Editing a nanobody against acireductone dioxygenase 2

The starting design is a 119-residue nanobody that has no reliably predicted position on its target, acireductone dioxygenase 2 from Coprinopsis cinerea. All structures and binding effects described here come from computation rather than experiment.

The target sequence is: MRAWYFDELPGHQKLPHMGEPVPNQKVYDLGVKHWKIPLDGHEETINQIAKERDYPNRDIINISKEGLGELYDEKMVYFFQEHMHEDEEIRYILDGTGYYDIRETPTDKWIRFQIEAEDLVIIPVGIYHRFTLDEGDYIKSIRLFRADPKWVYMYRSKEMDVNPYRLEYLKQTKEKLGLPVAPAAVGWGAWLWSWITWSKL

The starting nanobody sequence is: QVQLVESGGGLVQPGGSLRLSCAASGRTFKYYDMNWVRQPPGKGLEWVSGITNDSETKTYADSVEGRFTIIRDNDKKMVYLQMTSLKTEDTAVYYCARTFFLFSPLEYEGQGTQVTVSS

This is the structural model for those sequences.
Amino acid sequence: MRAWYFDELPGHQKLPHMGEPVPNQKVYDLGVKHWKIPLDGHEETINQIAKERDYPNRDIINISKEGLGELYDEKMVYFFQEHMHEDEEIRYILDGTGYYDIRETPTDKWIRFQIEAEDLVIIPVGIYHRFTLDEGDYIKSIRLFRADPKWVYMYRSKEMDVNPYRLEYLKQTKEKLGLPVAPAAVGWGAWLWSWITWSKL
Amino acid sequence: QVQLVESGGGLVQPGGSLRLSCAASGRTFKYYDMNWVRQPPGKGLEWVSGITNDSETKTYADSVEGRFTIIRDNDKKMVYLQMTSLKTEDTAVYYCARTFFLFSPLEYEGQGTQVTVSS
Repeated sequence: MRAWYFDELPGHQKLPHMGEPVPNQKVYDLGVKHWKIPLDGHEETINQIAKERDYPNRDIINISKEGLGELYDEKMVYFFQEHMHEDEEIRYILDGTGYYDIRETPTDKWIRFQIEAEDLVIIPVGIYHRFTLDEGDYIKSIRLFRADPKWVYMYRSKEMDVNPYRLEYLKQTKEKLGLPVAPAAVGWGAWLWSWITWSKL
Repeated sequence: QVQLVESGGGLVQPGGSLRLSCAASGRTFKYYDMNWVRQPPGKGLEWVSGITNDSETKTYADSVEGRFTIIRDNDKKMVYLQMTSLKTEDTAVYYCARTFFLFSPLEYEGQGTQVTVSS
């Protein structure tokens, strides 16, 4: 996966805006997950992941002038607005390319990374992010959803900055990065174990 | 349906060594990160070690770093914990656990394997 700091120079959102390279491990430490799943036989693998992770709903979205028709210009603006979700965002790329931008904790800089065919990508709950096509003007993906998906864009604001999902994301990310976390004094092992409270199923 | 089956525990003297095994099922094993967790007598679960799906990153609790090594074999669907220089404080039931991405909950299903370090 290719990642870099967004250069903040003037120019269309679809341009690379290529600043300094970012190691994939930094993107991973911010909670993004990325795999390669071969297109050949992908339906069986995706179906099994969806069953194991409880994603009973899906669709296929074709983001292009042809696929969106009259909605294209509106959707390009809509997808590029900085937001977060209360559900993880999980996408499998069937064809084409595009960019995700994610906010780096704690610097608040934009990191841009490219997605392409065979990528399975997870954007974690509570990270501020945005999406754009690149100059190829086309991406086709499978979107996986939970039974009751929370699809509303939670735009960045002072109210959203104190949202419980946002605060939990920041706590987990700062702890992963070795940064100060409030409240202090939870042992590292004890903190991780709060996540194990559910599953001998 | 996923199953994780731990084995390789036993009784050893302090300073001894053991190798724990975790046998996984399912064709999606290679997409999960894997972990070892343990439950000492009368205490809650504590995290011991983790390994990424591609083995590029291995992590350890401070109390075991330098003594334990986590290994995975995606072709055989196995996870191992090589334990050396064992201490009485390492006495616990050991479980293997999986996670799909960094901030998701750890998931475990096995009965665990007992490790007892005693003179």

Residues are numbered sequentially along each chain, not by an antibody scheme, and the nanobody's three binding loops are called CDR1, CDR2 and CDR3. Each candidate makes one edit to the running best, initially the starting design, and is compared with it.

The first candidate, L102M, exchanges a branched CDR3 leucine, whose partners cannot be assigned, for a flexible methionine. Predicted binding is essentially unchanged. The placement remains uncertain, and trading one sizeable nonpolar side chain for another seems to matter little, so the edit is not kept.

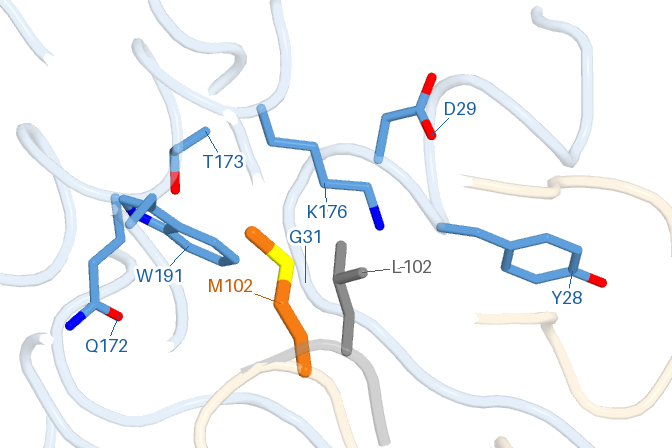
L102M, with the old side chain in gray, the new one in orange, and target residues including Tyr28, Gly31 and Lys176 in blue. Each close-up shows one of several predicted models, with close polar atoms joined by dashes; the discussion ignores those that don't recur across predictions.

D33A removes a negative charge at the end of CDR1, where the binder's Asp33 has no dependable contacts in the starting model. This candidate comes out about level in the prediction and is set aside. It also lacks a settled position, which leaves the role of the charge open.

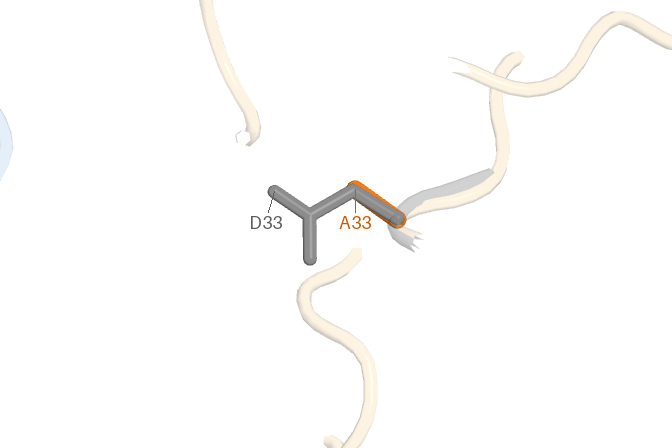
D33A, with the earlier binder laid onto the new pose and no target residue near enough to draw.

R98A shortens the binder's Arg98, at the base of CDR3 and likewise without defined partners, to alanine. The modelled interaction probably gets weaker. No trustworthy arrangement emerges to explain why.

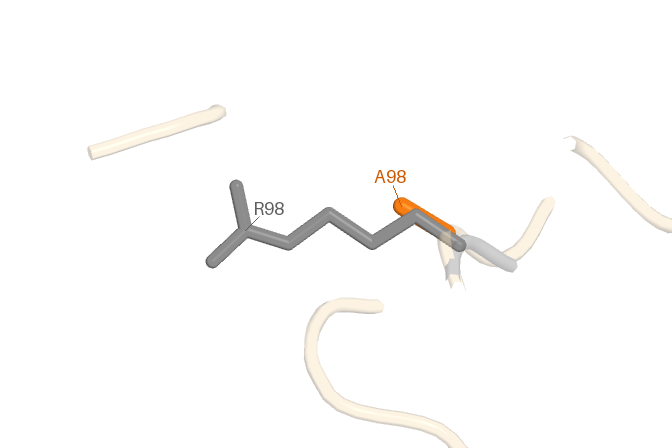
R98A, with the earlier binder superimposed on the new pose and no target residue within drawing range.

G26H places a histidine at the start of CDR1, replacing a glycine whose relation to the target is unresolved. The candidate probably comes out behind in the prediction. Its position is also unresolved, so lost backbone freedom, a common cost of replacing glycine, is only a conjecture.

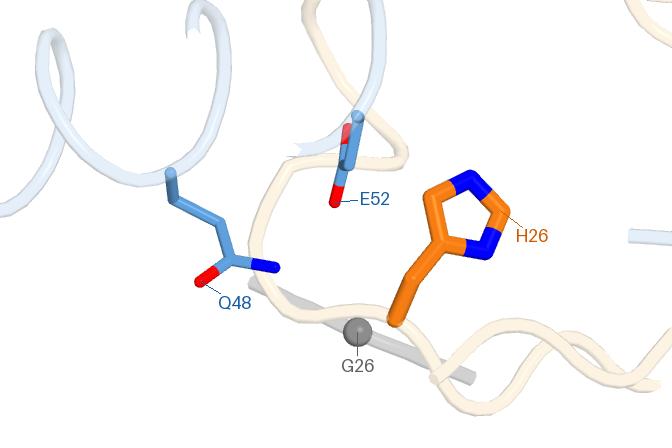
G26H, shown with target residues Gln48 and Glu52.

D33W returns to the binder's Asp33, still without assigned contacts, and installs a large aromatic ring system. The edit is computed to be probably unfavorable. The complex remains too uncertain for contacts to account for this.

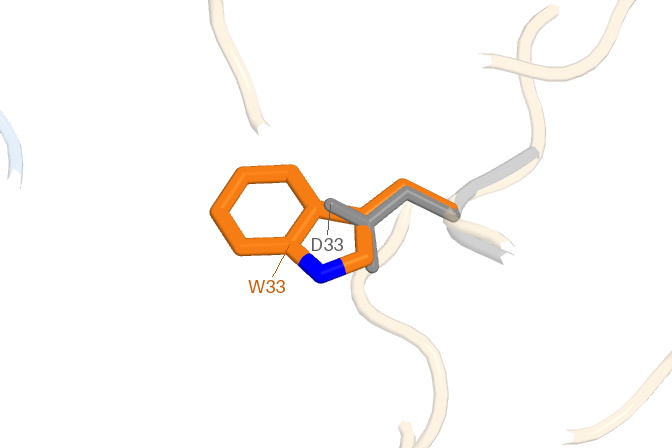
D33W, with the earlier binder overlaid on the new pose and no target residue close enough to show.

F103L makes the binder's Phe103, a CDR3 residue with no established partners, smaller and aliphatic. The prediction is that this candidate probably binds more weakly. It finds no firm placement, and the result only hints that the ring is useful.

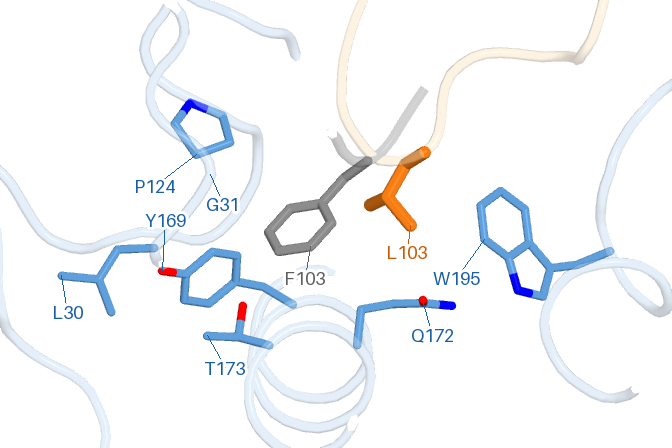
F103L among target residues including Leu30, Gly31, Tyr169, Gln172 and Thr173.

L102Q puts a polar amide in place of the starting design's Leu102, whose contacts are undefined. The candidate is predicted to bind far more tightly and becomes the running best. The nanobody now adopts a defined position, with its Gln102 resting against target Lys176. A polar side chain may suit the surroundings of this charged helical residue better than leucine or methionine does, although that contact alone hardly explains so large a change.

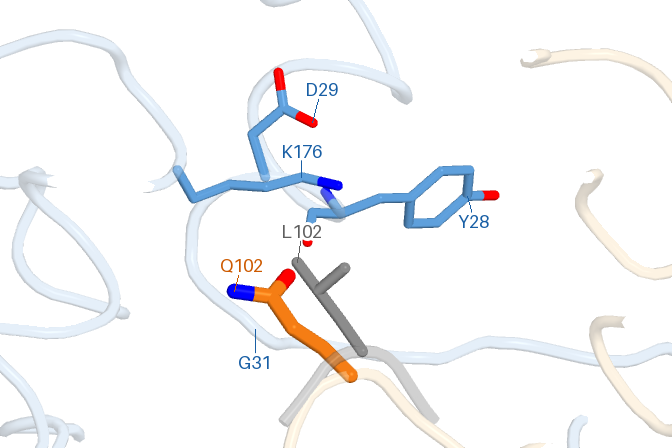
L102Q beside target residues Tyr28, Asp29, Gly31 and Lys176.

With L102Q carried forward, Y31D replaces a CDR1 tyrosine with aspartate. The binder's Tyr31 makes a backbone hydrogen bond to target Trp35 and lies against Trp35, Ile37 and Thr45. The modelled interaction gets much weaker, and the nanobody loses its defined position. A short, charged side chain is presumably a poor substitute for a ring covering this largely nonpolar patch.

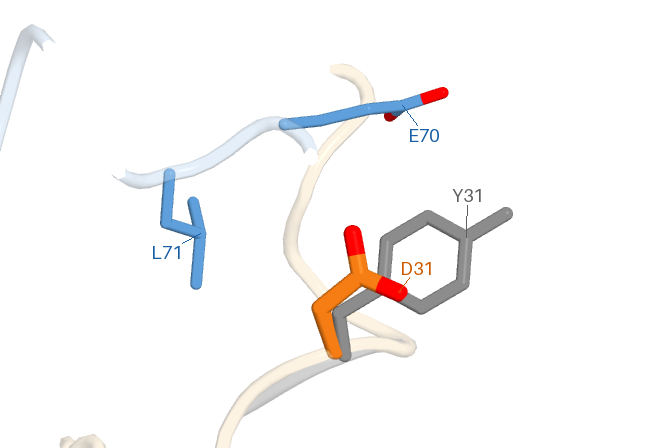
Y31D, with the earlier binder laid onto the new pose and target residues Glu70 and Leu71 drawn.

Y108V puts valine at the end of CDR3, where the binder's Tyr108 leans on target Trp198. This candidate comes out far behind in the prediction. It can no longer be placed reliably, which suggests that the aromatic contact, or the tyrosine's support of the loop, helps hold this arrangement together.

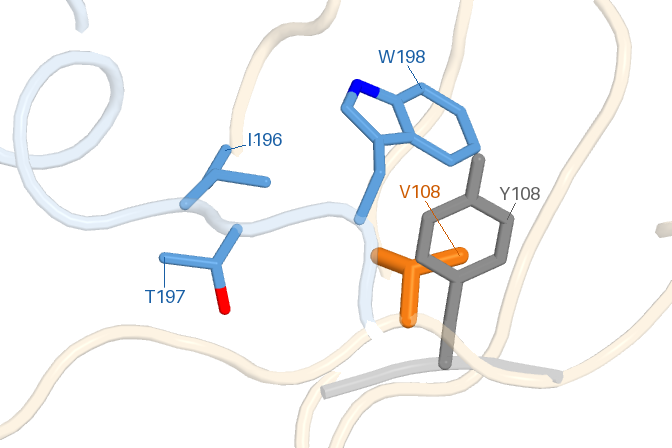
Y108V with target residues Ile196, Thr197 and Trp198.

Q102V exchanges the binder's Gln102, which touches target Lys176, for a compact nonpolar residue. The edit is computed to be favorable and passes into the running best. Val102 keeps the contact with Lys176 and adds target Gly31, while the neighboring binder residue Phe103 gains contacts with target Leu30 and Thr173. Polarity is therefore not required at position 102. A short, beta-branched side chain plausibly lets the loop settle closer than the longer leucine, methionine or glutamine allows.

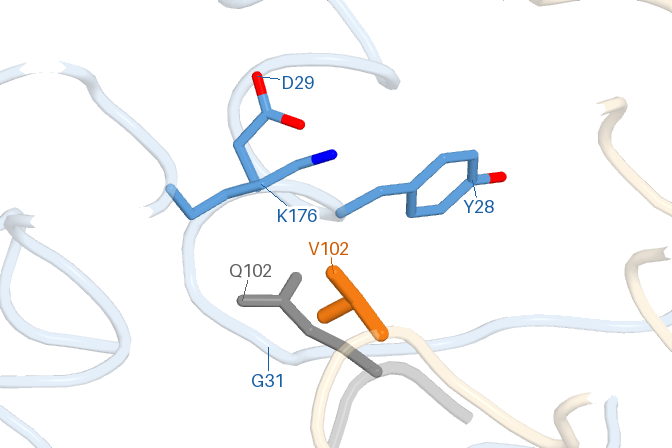
Q102V, shown with target residues Tyr28, Asp29, Gly31 and Lys176.

On this Val102 background, L106F enlarges a CDR3 leucine that only grazes target Trp195, Ile196 and Thr197. The candidate is predicted to bind far more weakly, and its placement becomes uncertain. Such light contacts do not explain the size of the loss, though a rigid ring might crowd the site or reshape the loop.

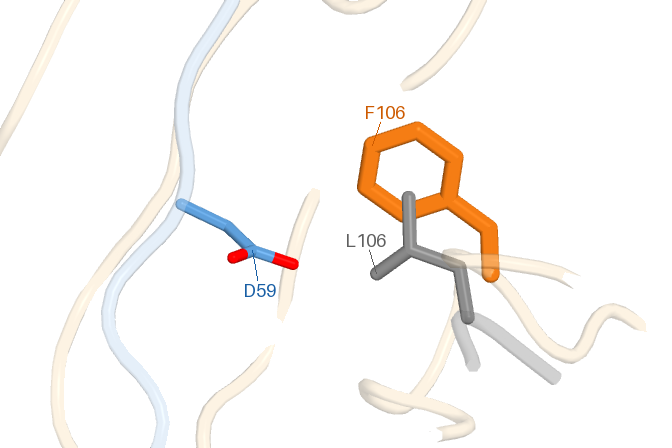
L106F, with the earlier binder superimposed on the new pose and target Asp59 drawn.

T52S removes a methyl group from the binder's Thr52, a CDR2 residue with no consistent target contact in the running best. The modelled interaction probably gets weaker. Ser52 has no steady partner either, but the nanobody shifts: its Arg27 meets target Gln48, and its Pro105 meets target Ser199 and Leu201. Hydrogen bonds from binder Tyr31 to target Trp35 and from binder Thr57 to target Gln25 disappear, so any cost seems to be indirect.

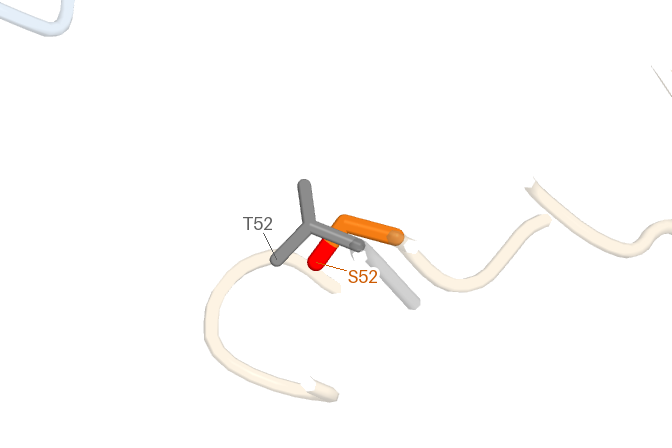
T52S, with no target residue near enough to draw.

R98L substitutes leucine for the binder's Arg98, which touches target Leu201 and sits near the similarly charged target Arg53. The candidate comes out behind in the prediction. Leu98 only brushes those residues, and binder Tyr31 loses its backbone hydrogen bond to target Trp35. New contacts, including a hydrogen bond from binder Arg27 to target Gln48 and packing between binder Trp47 and target Trp193, do not compensate. Since alanine is probably unfavorable here too, arginine may offer structural support that outweighs the repulsion.

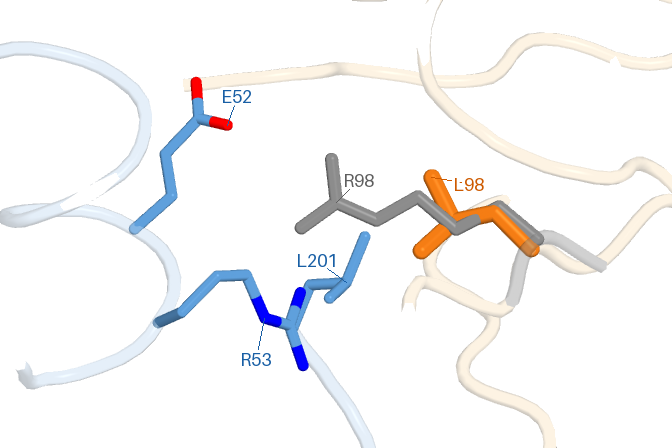
R98L near target residues Glu52, Arg53 and Leu201.

F100W enlarges the CDR3 residue Phe100, which nestles among target Trp35, Ile49, Arg53 and Ile122. The edit is computed to be strongly unfavorable. Trp100 retains those partners, reaches target Leu120 and hydrogen-bonds to target Tyr55. Elsewhere, binder Ala97 gains target Trp198, while binder Phe103 loses target Leu30. The contacts do not readily explain the loss, but the larger ring may strain a pocket that phenylalanine already fits.

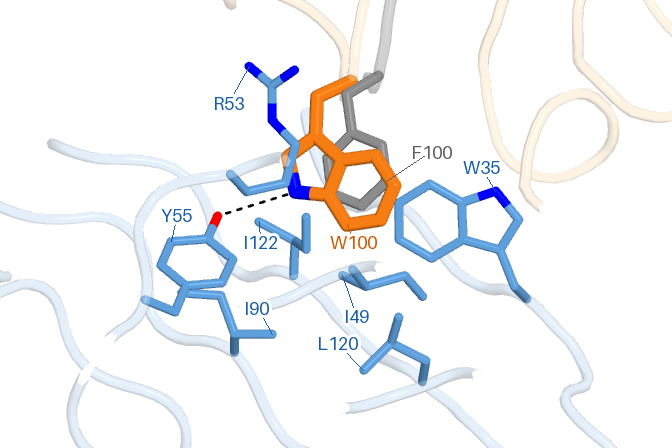
F100W among target residues including Trp35, Ile49, Arg53, Tyr55, Leu120 and Ile122.

N53H introduces histidine in CDR2, where the binder's Asn53 hydrogen-bonds to target Lys33. This candidate is predicted to bind more tightly and becomes the running best. His53 gives up that bond and lies against target Trp35, suggesting that a ring beside the tryptophan is worth more than the polar link to a flexible lysine.

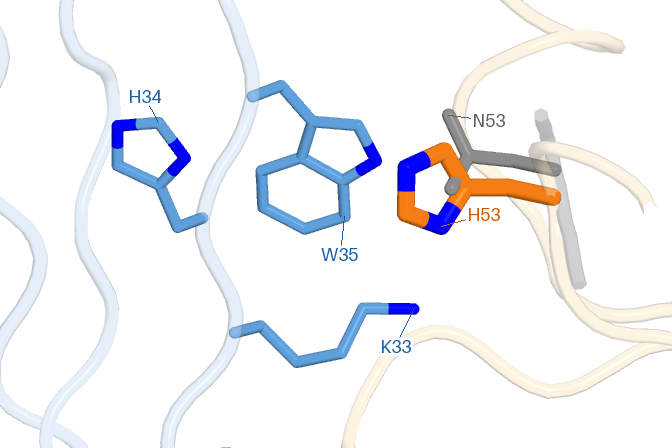
N53H with target residues Lys33, His34 and Trp35.

The best design overall is N53H/L102V, which comes out far ahead of the starting design in the prediction. Its sequence is: QVQLVESGGGLVQPGGSLRLSCAASGRTFKYYDMNWVRQPPGKGLEWVSGITHDSETKTYADSVEGRFTIIRDNDKKMVYLQMTSLKTEDTAVYYCARTFFVFSPLEYEGQGTQVTVSS

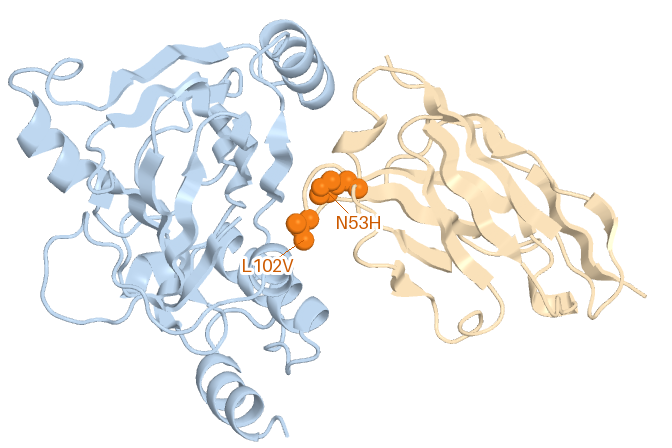
The final complex, with the target in pale blue, the binder in pale orange, and the side chains changed by N53H/L102V as orange spheres.

The final interface is modelled with moderate confidence, and within that limit the predictions favor a binder that gathers rings around target Trp35. The binder's Tyr31, His53 and Phe100 all touch it, with Tyr31 and Phe100 also making backbone hydrogen bonds to target Trp35 and Lys33, respectively. Binder Phe101, which no candidate tests, extends the packing to target Glu88, Ile90 and Ile122. Around target Gly31 and Lys176, the favored pairing is a compact valine at binder position 102 and a phenylalanine at 103, which also lies along target Tyr169, Gln172 and Thr173.

Polar contacts surround this core, though their individual worth in the final design is untested. The binder's Arg27, Asp33 and Glu107 form salt bridges with target Glu44, Lys33 and Arg53, respectively. Binder Thr28 and Tyr32 hydrogen-bond to target Glu52, and binder Thr57 to target Gln25.

The predictions also favor keeping the binder's Arg98, Leu106, Tyr108 and probably Thr52, even though their direct contacts look modest or, for Arg98, repulsive. They argue against a short acidic residue at binder position 31, leucine or methionine at 102, and enlargement to tryptophan at 100 or phenylalanine at 106. On this target, side chains that fit the existing arrangement appear to count for more than added bulk or added contacts.